The target is a CBS domain-containing protein from Actinomycetes.

Target sequence: MLISNVYRPGVLSCRAEDRLDQVARQMVEEDVGALAVLDGERVAGIITERDLLGALAALADPASRATAYASTRLKTAALDEDSREVARRMLDEGIRHLPVDDHGRLVGMVSMRDLLALETWAL

Starting binder sequence: MSVLERFVRRAIRRIFEEDRRMFRLQGLSFEEFREYFDRRYYPYFREIVEAFGLPEDILEELERMMAEAARAARQ

The structures here are computed, and each verdict on a mutant rests on predicted interface scores, not on measured affinities. Each mutant is compared with the parent, meaning the best design so far; the first parent is the starting binder.

## Phe7→Leu

As a result of Phe7→Leu, predicted affinity decreases sharply, and the parent stays. Phe7 lies on the binder's first helix, where its ring sits against the target's Ala24, Val28, Glu49, Leu52 and Leu53. With Leu7 the prediction no longer settles on a trustworthy arrangement, so there are no new contacts to read. A likely reason is size: leucine is greasy too, but it is smaller than phenylalanine and has no ring to fill the same space.

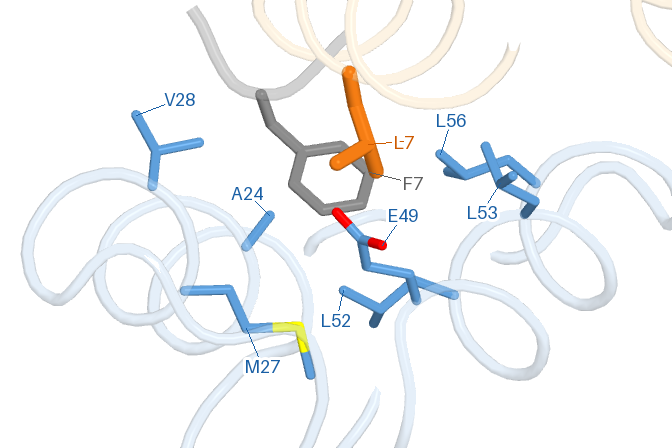
Phe7→Leu in close-up, with the old side chain gray, the new one orange and the target's residues, including Val28, Leu52 and Leu53, blue. Throughout, dashed lines are the polar contacts of just the one model drawn; the text counts only contacts that most of the models share.

## Ile15→Arg, Asp19→Gly, Arg21→Gln

Flagging Ile15→Arg, Asp19→Gly and Arg21→Gln together: this mutant is probably looser than the parent, which is kept. All three positions are on helix 1. Ile15 rests on the target's Arg50, while Arg15 forms a salt bridge with the target's Glu49. Asp19 bridges the target's Arg50 and Arg96, and Gly19 makes no lasting contact. Gln21 still touches the target's Leu116, as Arg21 does, without Arg21's positive charge near the target's Arg113. Elsewhere, binder Glu18 loses its salt bridge to Arg50, and Tyr44 loses its hydrogen bonds to the backbone of Leu53 and Gly54. The loss of Asp19's charge may contribute, since glycine has no side chain to bridge an arginine, but the three mutations cannot be separated.

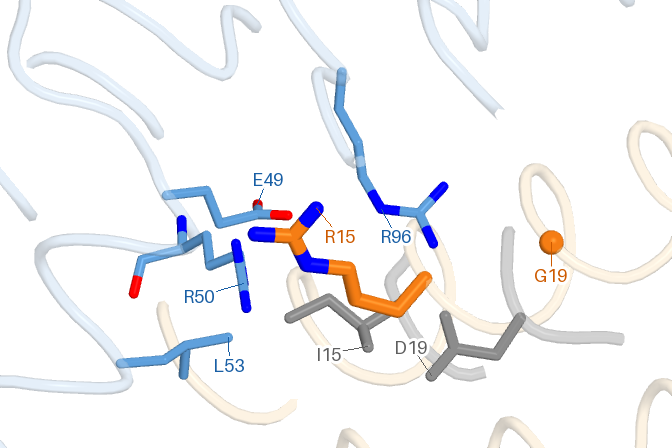
Ile15→Arg and Asp19→Gly beside the target's Glu49, Arg50, Leu53 and Arg96.

## Phe7→Tyr

Per the model, Phe7→Tyr probably impairs recognition of the target, and by a large margin; the parent stays. Tyr7 keeps a ring and gains a hydrogen bond to the target's Glu49, but of Phe7's greasy contacts only Leu53 remains. The whole binder also shifts: Val3 leaves the target's Ala24 and Arg25, and Leu4 leaves Leu56. The likely problem is polarity, because tyrosine brings a hydroxyl group into a largely greasy site.

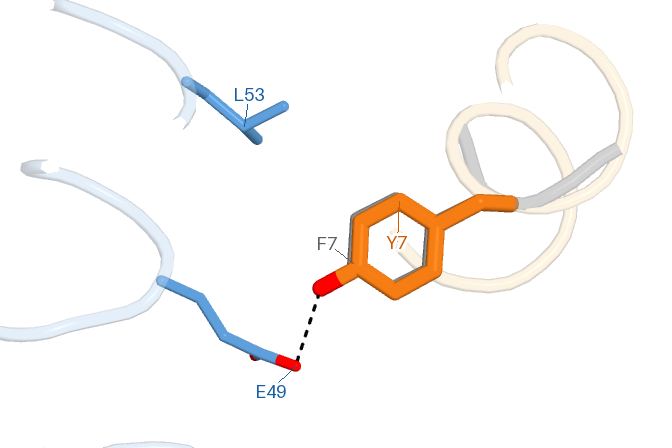
Phe7→Tyr beside the target's Glu49 and Leu53, with the old binder laid onto the new pose.

## Ile15→Glu

In this binder, Ile15→Glu is predicted to reduce binding greatly, so the parent is unchanged. Where Ile15 packs against the target's Arg50, Glu15 forms salt bridges with both Arg50 and Arg96. It also puts its negative charge close to the target's Glu49. The pose moves, and the binder's Val3 loses Ala24 and Arg25 while Phe7 loses Val28. Repulsion from Glu49 may help explain why two new salt bridges do not rescue the mutant.

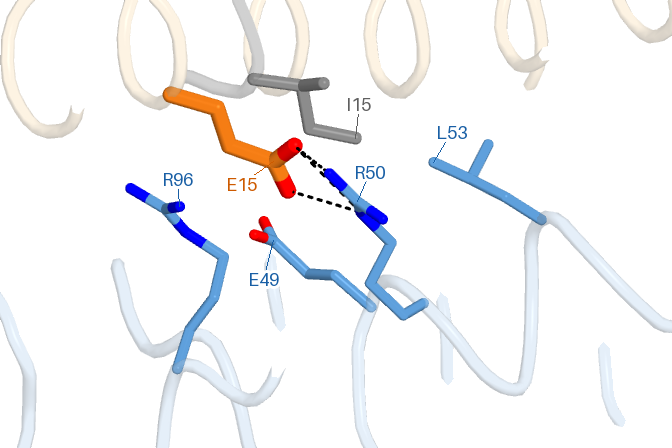
Ile15→Glu beside the target's Glu49, Arg50, Leu53 and Arg96.

## Glu18→Lys

The Glu18→Lys mutant should bind the target less avidly than the parent, which is retained. Glu18, also on helix 1, pairs with the target's Arg50 despite lying near the like-charged Glu49. Lys18 reverses this: it forms a salt bridge with Glu49 and a hydrogen bond to the target's His97, but gives up Arg50. The probable cost is charge, since a positive side chain cannot attract the arginines on this part of the target.

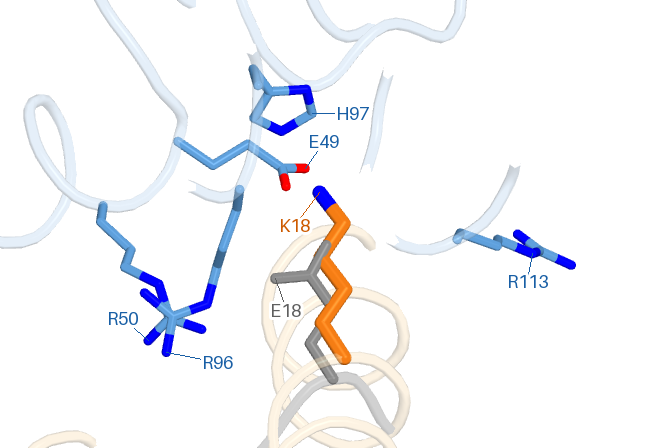
Glu18→Lys among the target's Glu49, Arg50, Arg96, His97 and Arg113.

## Gln26→Phe

As a result of Gln26→Phe, predicted affinity increases, and this mutant becomes the new parent. Near the end of helix 1, Gln26 makes only slight contact with the target's Leu91. Phe26 packs against Arg84, Ala87, Arg88 and Leu91. Nearby contacts rearrange as well: the binder's Arg14 gains a salt bridge with the target's Asp31, and Ile15 moves from Arg50 to Arg96. The gain plausibly comes from replacing a polar side chain with a large greasy one that covers more of this surface.

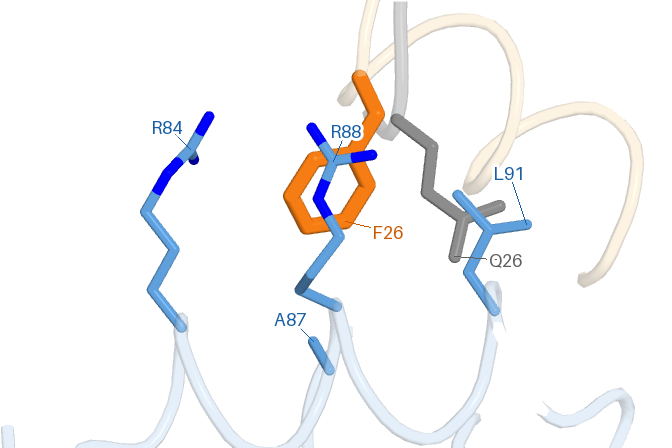
Gln26→Phe against the target's Arg84, Ala87, Arg88 and Leu91, with the old binder laid onto the new pose.

## Tyr44→Leu, Glu47→Arg, Ile48→Ala

Flagging Tyr44→Leu, Glu47→Arg and Ile48→Ala together: this mutant is probably tighter than the parent, and all three mutations are carried forward. They lie on helix 2. Leu44 keeps Tyr44's contacts with the target's Arg50 and Leu53 but drops Gly54 and Ala57. Arg47 touches Ala57, just as Glu47 does. Ala48 keeps only Leu56 of Ile48's contacts with Leu53, Leu56 and Ala57. Farther along, the binder's Ala51 gains Leu59 and Phe52 gains Pro62. The mutated positions themselves lose contacts, so the contacts do not clearly explain the improvement, and no single mutation can claim it.

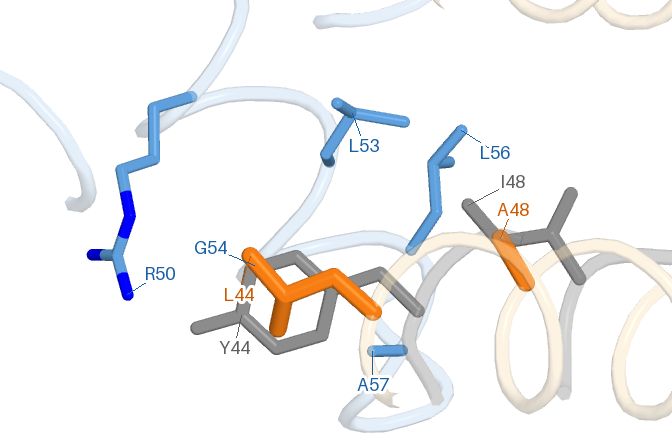
Tyr44→Leu and Ile48→Ala beside the target's Arg50, Leu53, Gly54, Leu56 and Ala57.

## Phe26→Met

Per the model, Phe26→Met probably leaves recognition of the target intact; with no clear gain, the parent stays. In this parent, Phe26 touches the target's Arg84, Ala87, Arg88, Leu91 and Trp121, whereas Met26 holds only Arg88. Other binder residues pick up contacts: Met22 with Leu115, Leu25 with Glu119 and Tyr36 with Gly94. Methionine is also greasy, which may be why the change is tolerated.

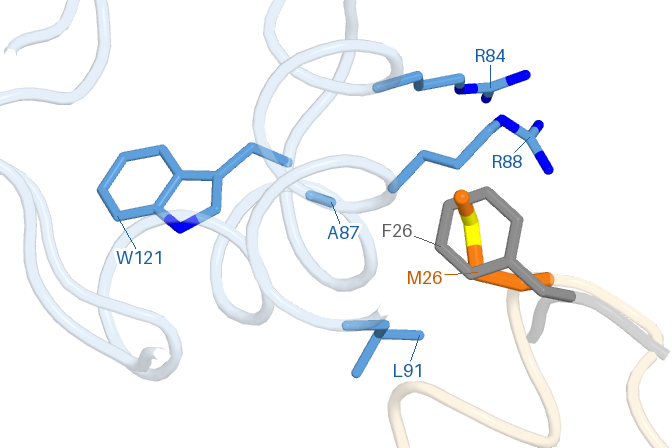
Phe26→Met beside the target's Arg84, Ala87, Arg88, Leu91 and Trp121.

## Ala11→Lys

In this binder, Ala11→Lys is predicted to reduce binding greatly, and the parent is kept. Ala11 is a small side chain on helix 1 that just grazes the target's Glu49 and Leu53. Lys11 forms a salt bridge with Glu49, but the binder's Arg14 loses its own bridge to that same residue. Val3 also loses Ala24, and Glu18 loses Met112. A long, charged side chain probably suits this close-packed spot poorly, and its new bridge largely replaces an old one.

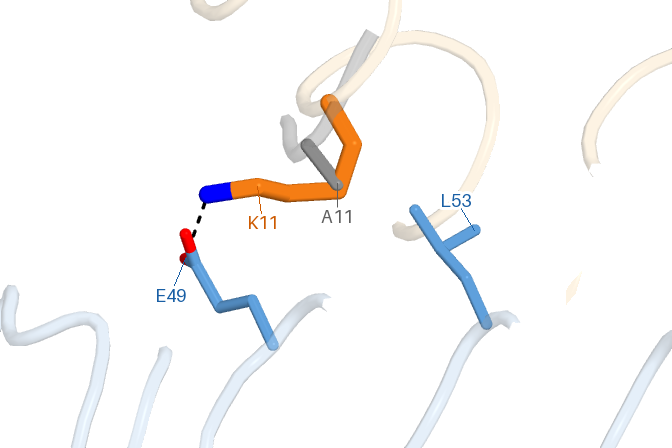
Ala11→Lys beside the target's Glu49 and Leu53.

## Glu18→Asp

The Glu18→Asp mutant should bind the target just as the parent does, so the parent is unchanged. Here Glu18 bridges the target's Arg96 and packs on Met112, Arg113 and Leu116. Asp18 bridges both Arg96 and Arg113, keeps Leu116 and loses Met112. Both side chains are negative, which probably matters more here than their difference in length.

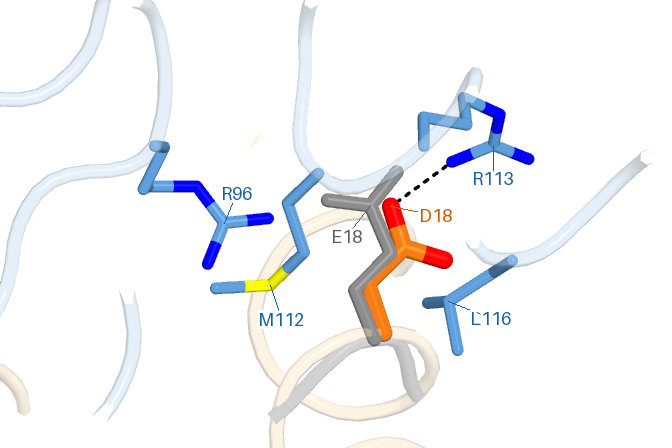
Glu18→Asp beside the target's Arg96, Met112, Arg113 and Leu116.

## Arg14→Phe, Arg21→Met, Phe26→Met

As a result of Arg14→Phe, Arg21→Met and Phe26→Met together, predicted affinity decreases sharply; none is carried forward. Arg14 bridges the target's Asp31 and Glu49, while Phe14 only packs on Arg113. Met21 still touches Leu116 but loses Arg21's hydrogen bond to that residue's backbone. Met26 keeps most of Phe26's contacts. Phe26→Met alone makes little predicted difference, so the drop probably involves the two lost arginines, perhaps through Arg14's missing salt bridges. Their shares remain unknown.

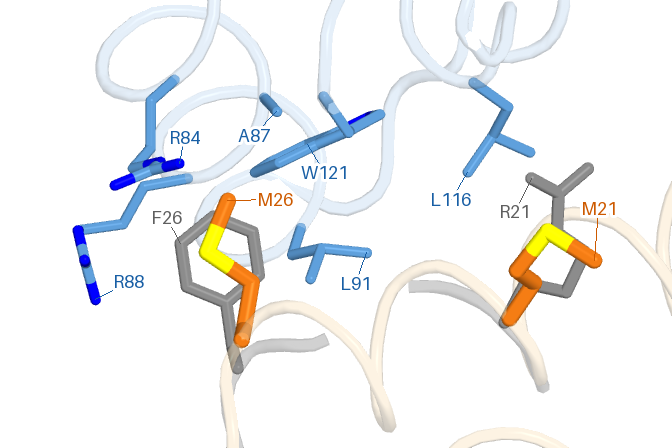
Phe26→Met and Arg21→Met beside the target's Arg84, Ala87, Arg88, Leu91, Leu116 and Trp121.

## Leu28→Val

Flagging Leu28→Val: this mutant is probably indistinguishable from the parent, which stays. Leu28 is in the loop after helix 1 and makes only a light contact with the target's Leu91. Val28 does the same. Both are greasy, and a marginal contact probably leaves little to gain or lose.

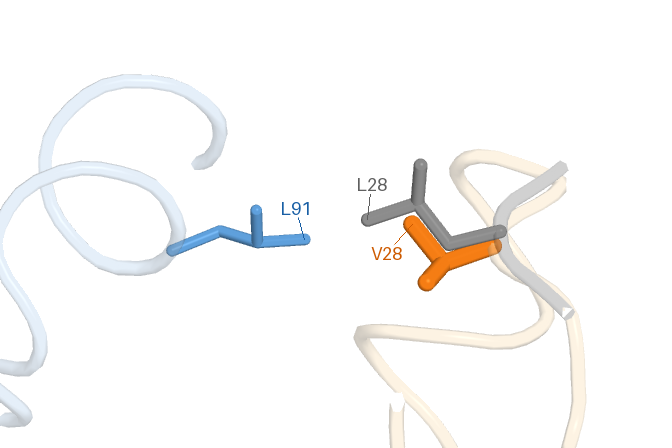
Leu28→Val beside the target's Leu91.

## Phe26→Trp

Per the model, Phe26→Trp probably impairs recognition of the target, and Phe26 is kept. Trp26 still packs on the target's Arg84, Arg88 and Leu91 but loses Ala87 and Trp121. Tryptophan is aromatic and greasy like phenylalanine, so the likely difficulty is its extra bulk.

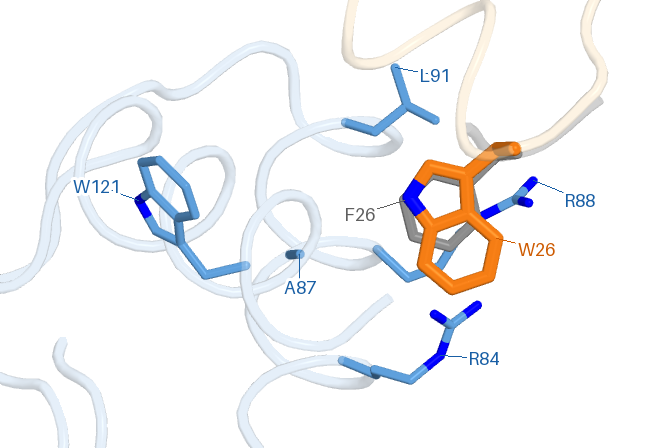
Phe26→Trp beside the target's Arg84, Ala87, Arg88, Leu91 and Trp121.

## Arg10→Tyr

In this binder, Arg10→Tyr is predicted to boost binding, and the mutant becomes the new parent. On helix 1, Arg10 packs on the target's Val28 and forms a salt bridge with Asp31. Tyr10 keeps Val28, packs on Asp31 and hydrogen-bonds to both Asp31 and the backbone of Val32. The binder's Phe7 regains Val28, although Arg21 loses its hydrogen bond to the backbone of Leu116. Tyrosine probably suits this mixed spot because it offers a greasy ring and a polar group together.

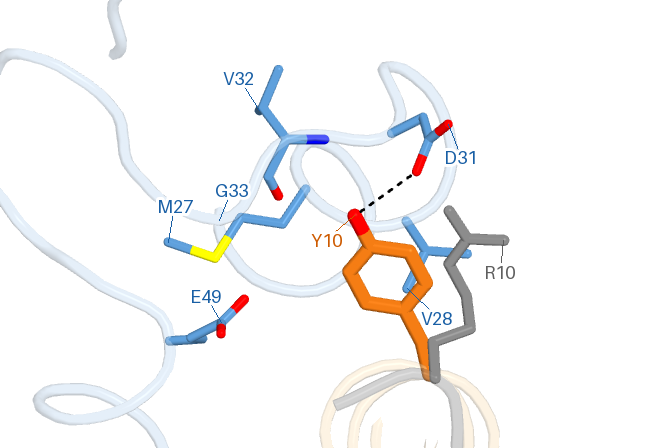
Arg10→Tyr among the target's Met27, Val28, Asp31, Val32, Gly33 and Glu49.

## Met22→Gly, Tyr36→Trp, Phe52→Met

The mutant with Met22→Gly, Tyr36→Trp and Phe52→Met should bind the target far less avidly than the parent, which is kept. On helix 1, Met22 packs among the target's Ala87, Leu91, Met112 and Leu116; Gly22 only skims Leu91 and Leu116. On helix 2, Trp36 has just a light touch on Leu91 and Gly94, and Met52 keeps Leu56 and Leu59 but loses Pro62. Tyr10 also loses its hydrogen bond to the backbone of Val32. Removing Met22's greasy side chain is a plausible cause, but the mutations were not tested apart.

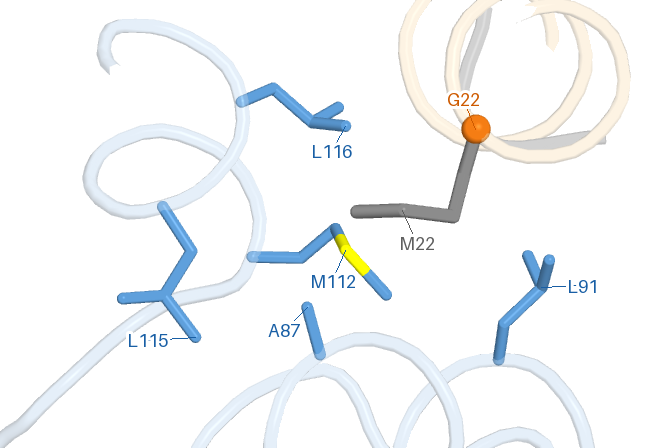
Met22→Gly beside the target's Ala87, Leu91, Met112, Leu115 and Leu116.

## Arg6→Tyr

As a result of Arg6→Tyr, predicted affinity decreases, and the parent stays. Arg6, on helix 1, sits near the like-charged Arg25 of the target, so replacing it might look helpful. Tyr6 does pack on Val28, but the binder's Tyr10 loses its hydrogen bond to the backbone of Val32, and Ile15 loses Glu49. Disturbed neighbors may account for the drop, though the contacts do not settle it.

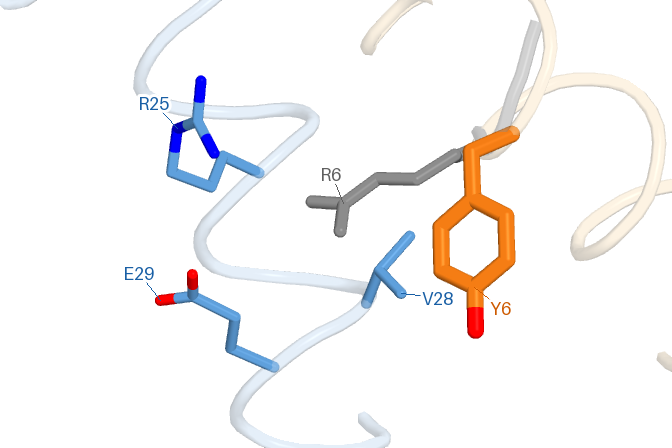
Arg6→Tyr beside the target's Arg25, Val28 and Glu29.

## The final design

The best design is the parent formed by Arg10→Tyr. It also carries Gln26→Phe, Tyr44→Leu, Glu47→Arg and Ile48→Ala, and it is predicted to bind far better than the starting binder.

Final binder sequence: MSVLERFVRYAIRRIFEEDRRMFRLFGLSFEEFREYFDRRYYPLFRRAVEAFGLPEDILEELERMMAEAARAARQ

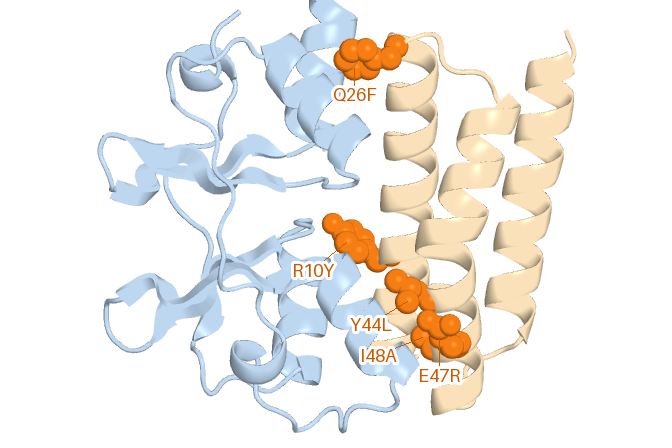
The whole final complex, with the target pale blue, the binder pale orange and the side chains that differ from the start shown as orange spheres.

## What this target wants from a binder

The predictions favor a greasy first helix with charges placed carefully around it. Position 7 calls for phenylalanine against the target's Ala24, Val28, Leu52 and Leu53; both a smaller leucine and a more polar tyrosine fare much worse. Position 26 favors a greasy side chain near Ala87 and Leu91: phenylalanine improves on glutamine, methionine does about as well, and tryptophan does worse. Position 10 favors tyrosine, which combines packing on Val28 with hydrogen bonds to Asp31 and the backbone of Val32.

Charge should complement the target. Position 18 favors a negative side chain facing the target's arginines, with Glu and Asp about equal and Lys worse. Position 15 favors isoleucine over glutamate; arginine there was tried only within a losing group. Position 11 is best left small. Arg14 and Arg21 appear worth keeping, as do Met22, Tyr36 and Phe52, but that evidence comes from combined mutations. Arg6 is also favored over tyrosine, for reasons that remain unclear.

On helix 2, Leu44, Arg47 and Ala48 are favored as a set, with their separate effects unknown. Position 28 accepts either leucine or valine. The main things to avoid are polar or undersized side chains at position 7, a positive charge at position 18, and the assumption that a new salt bridge always pays for the packing it disturbs.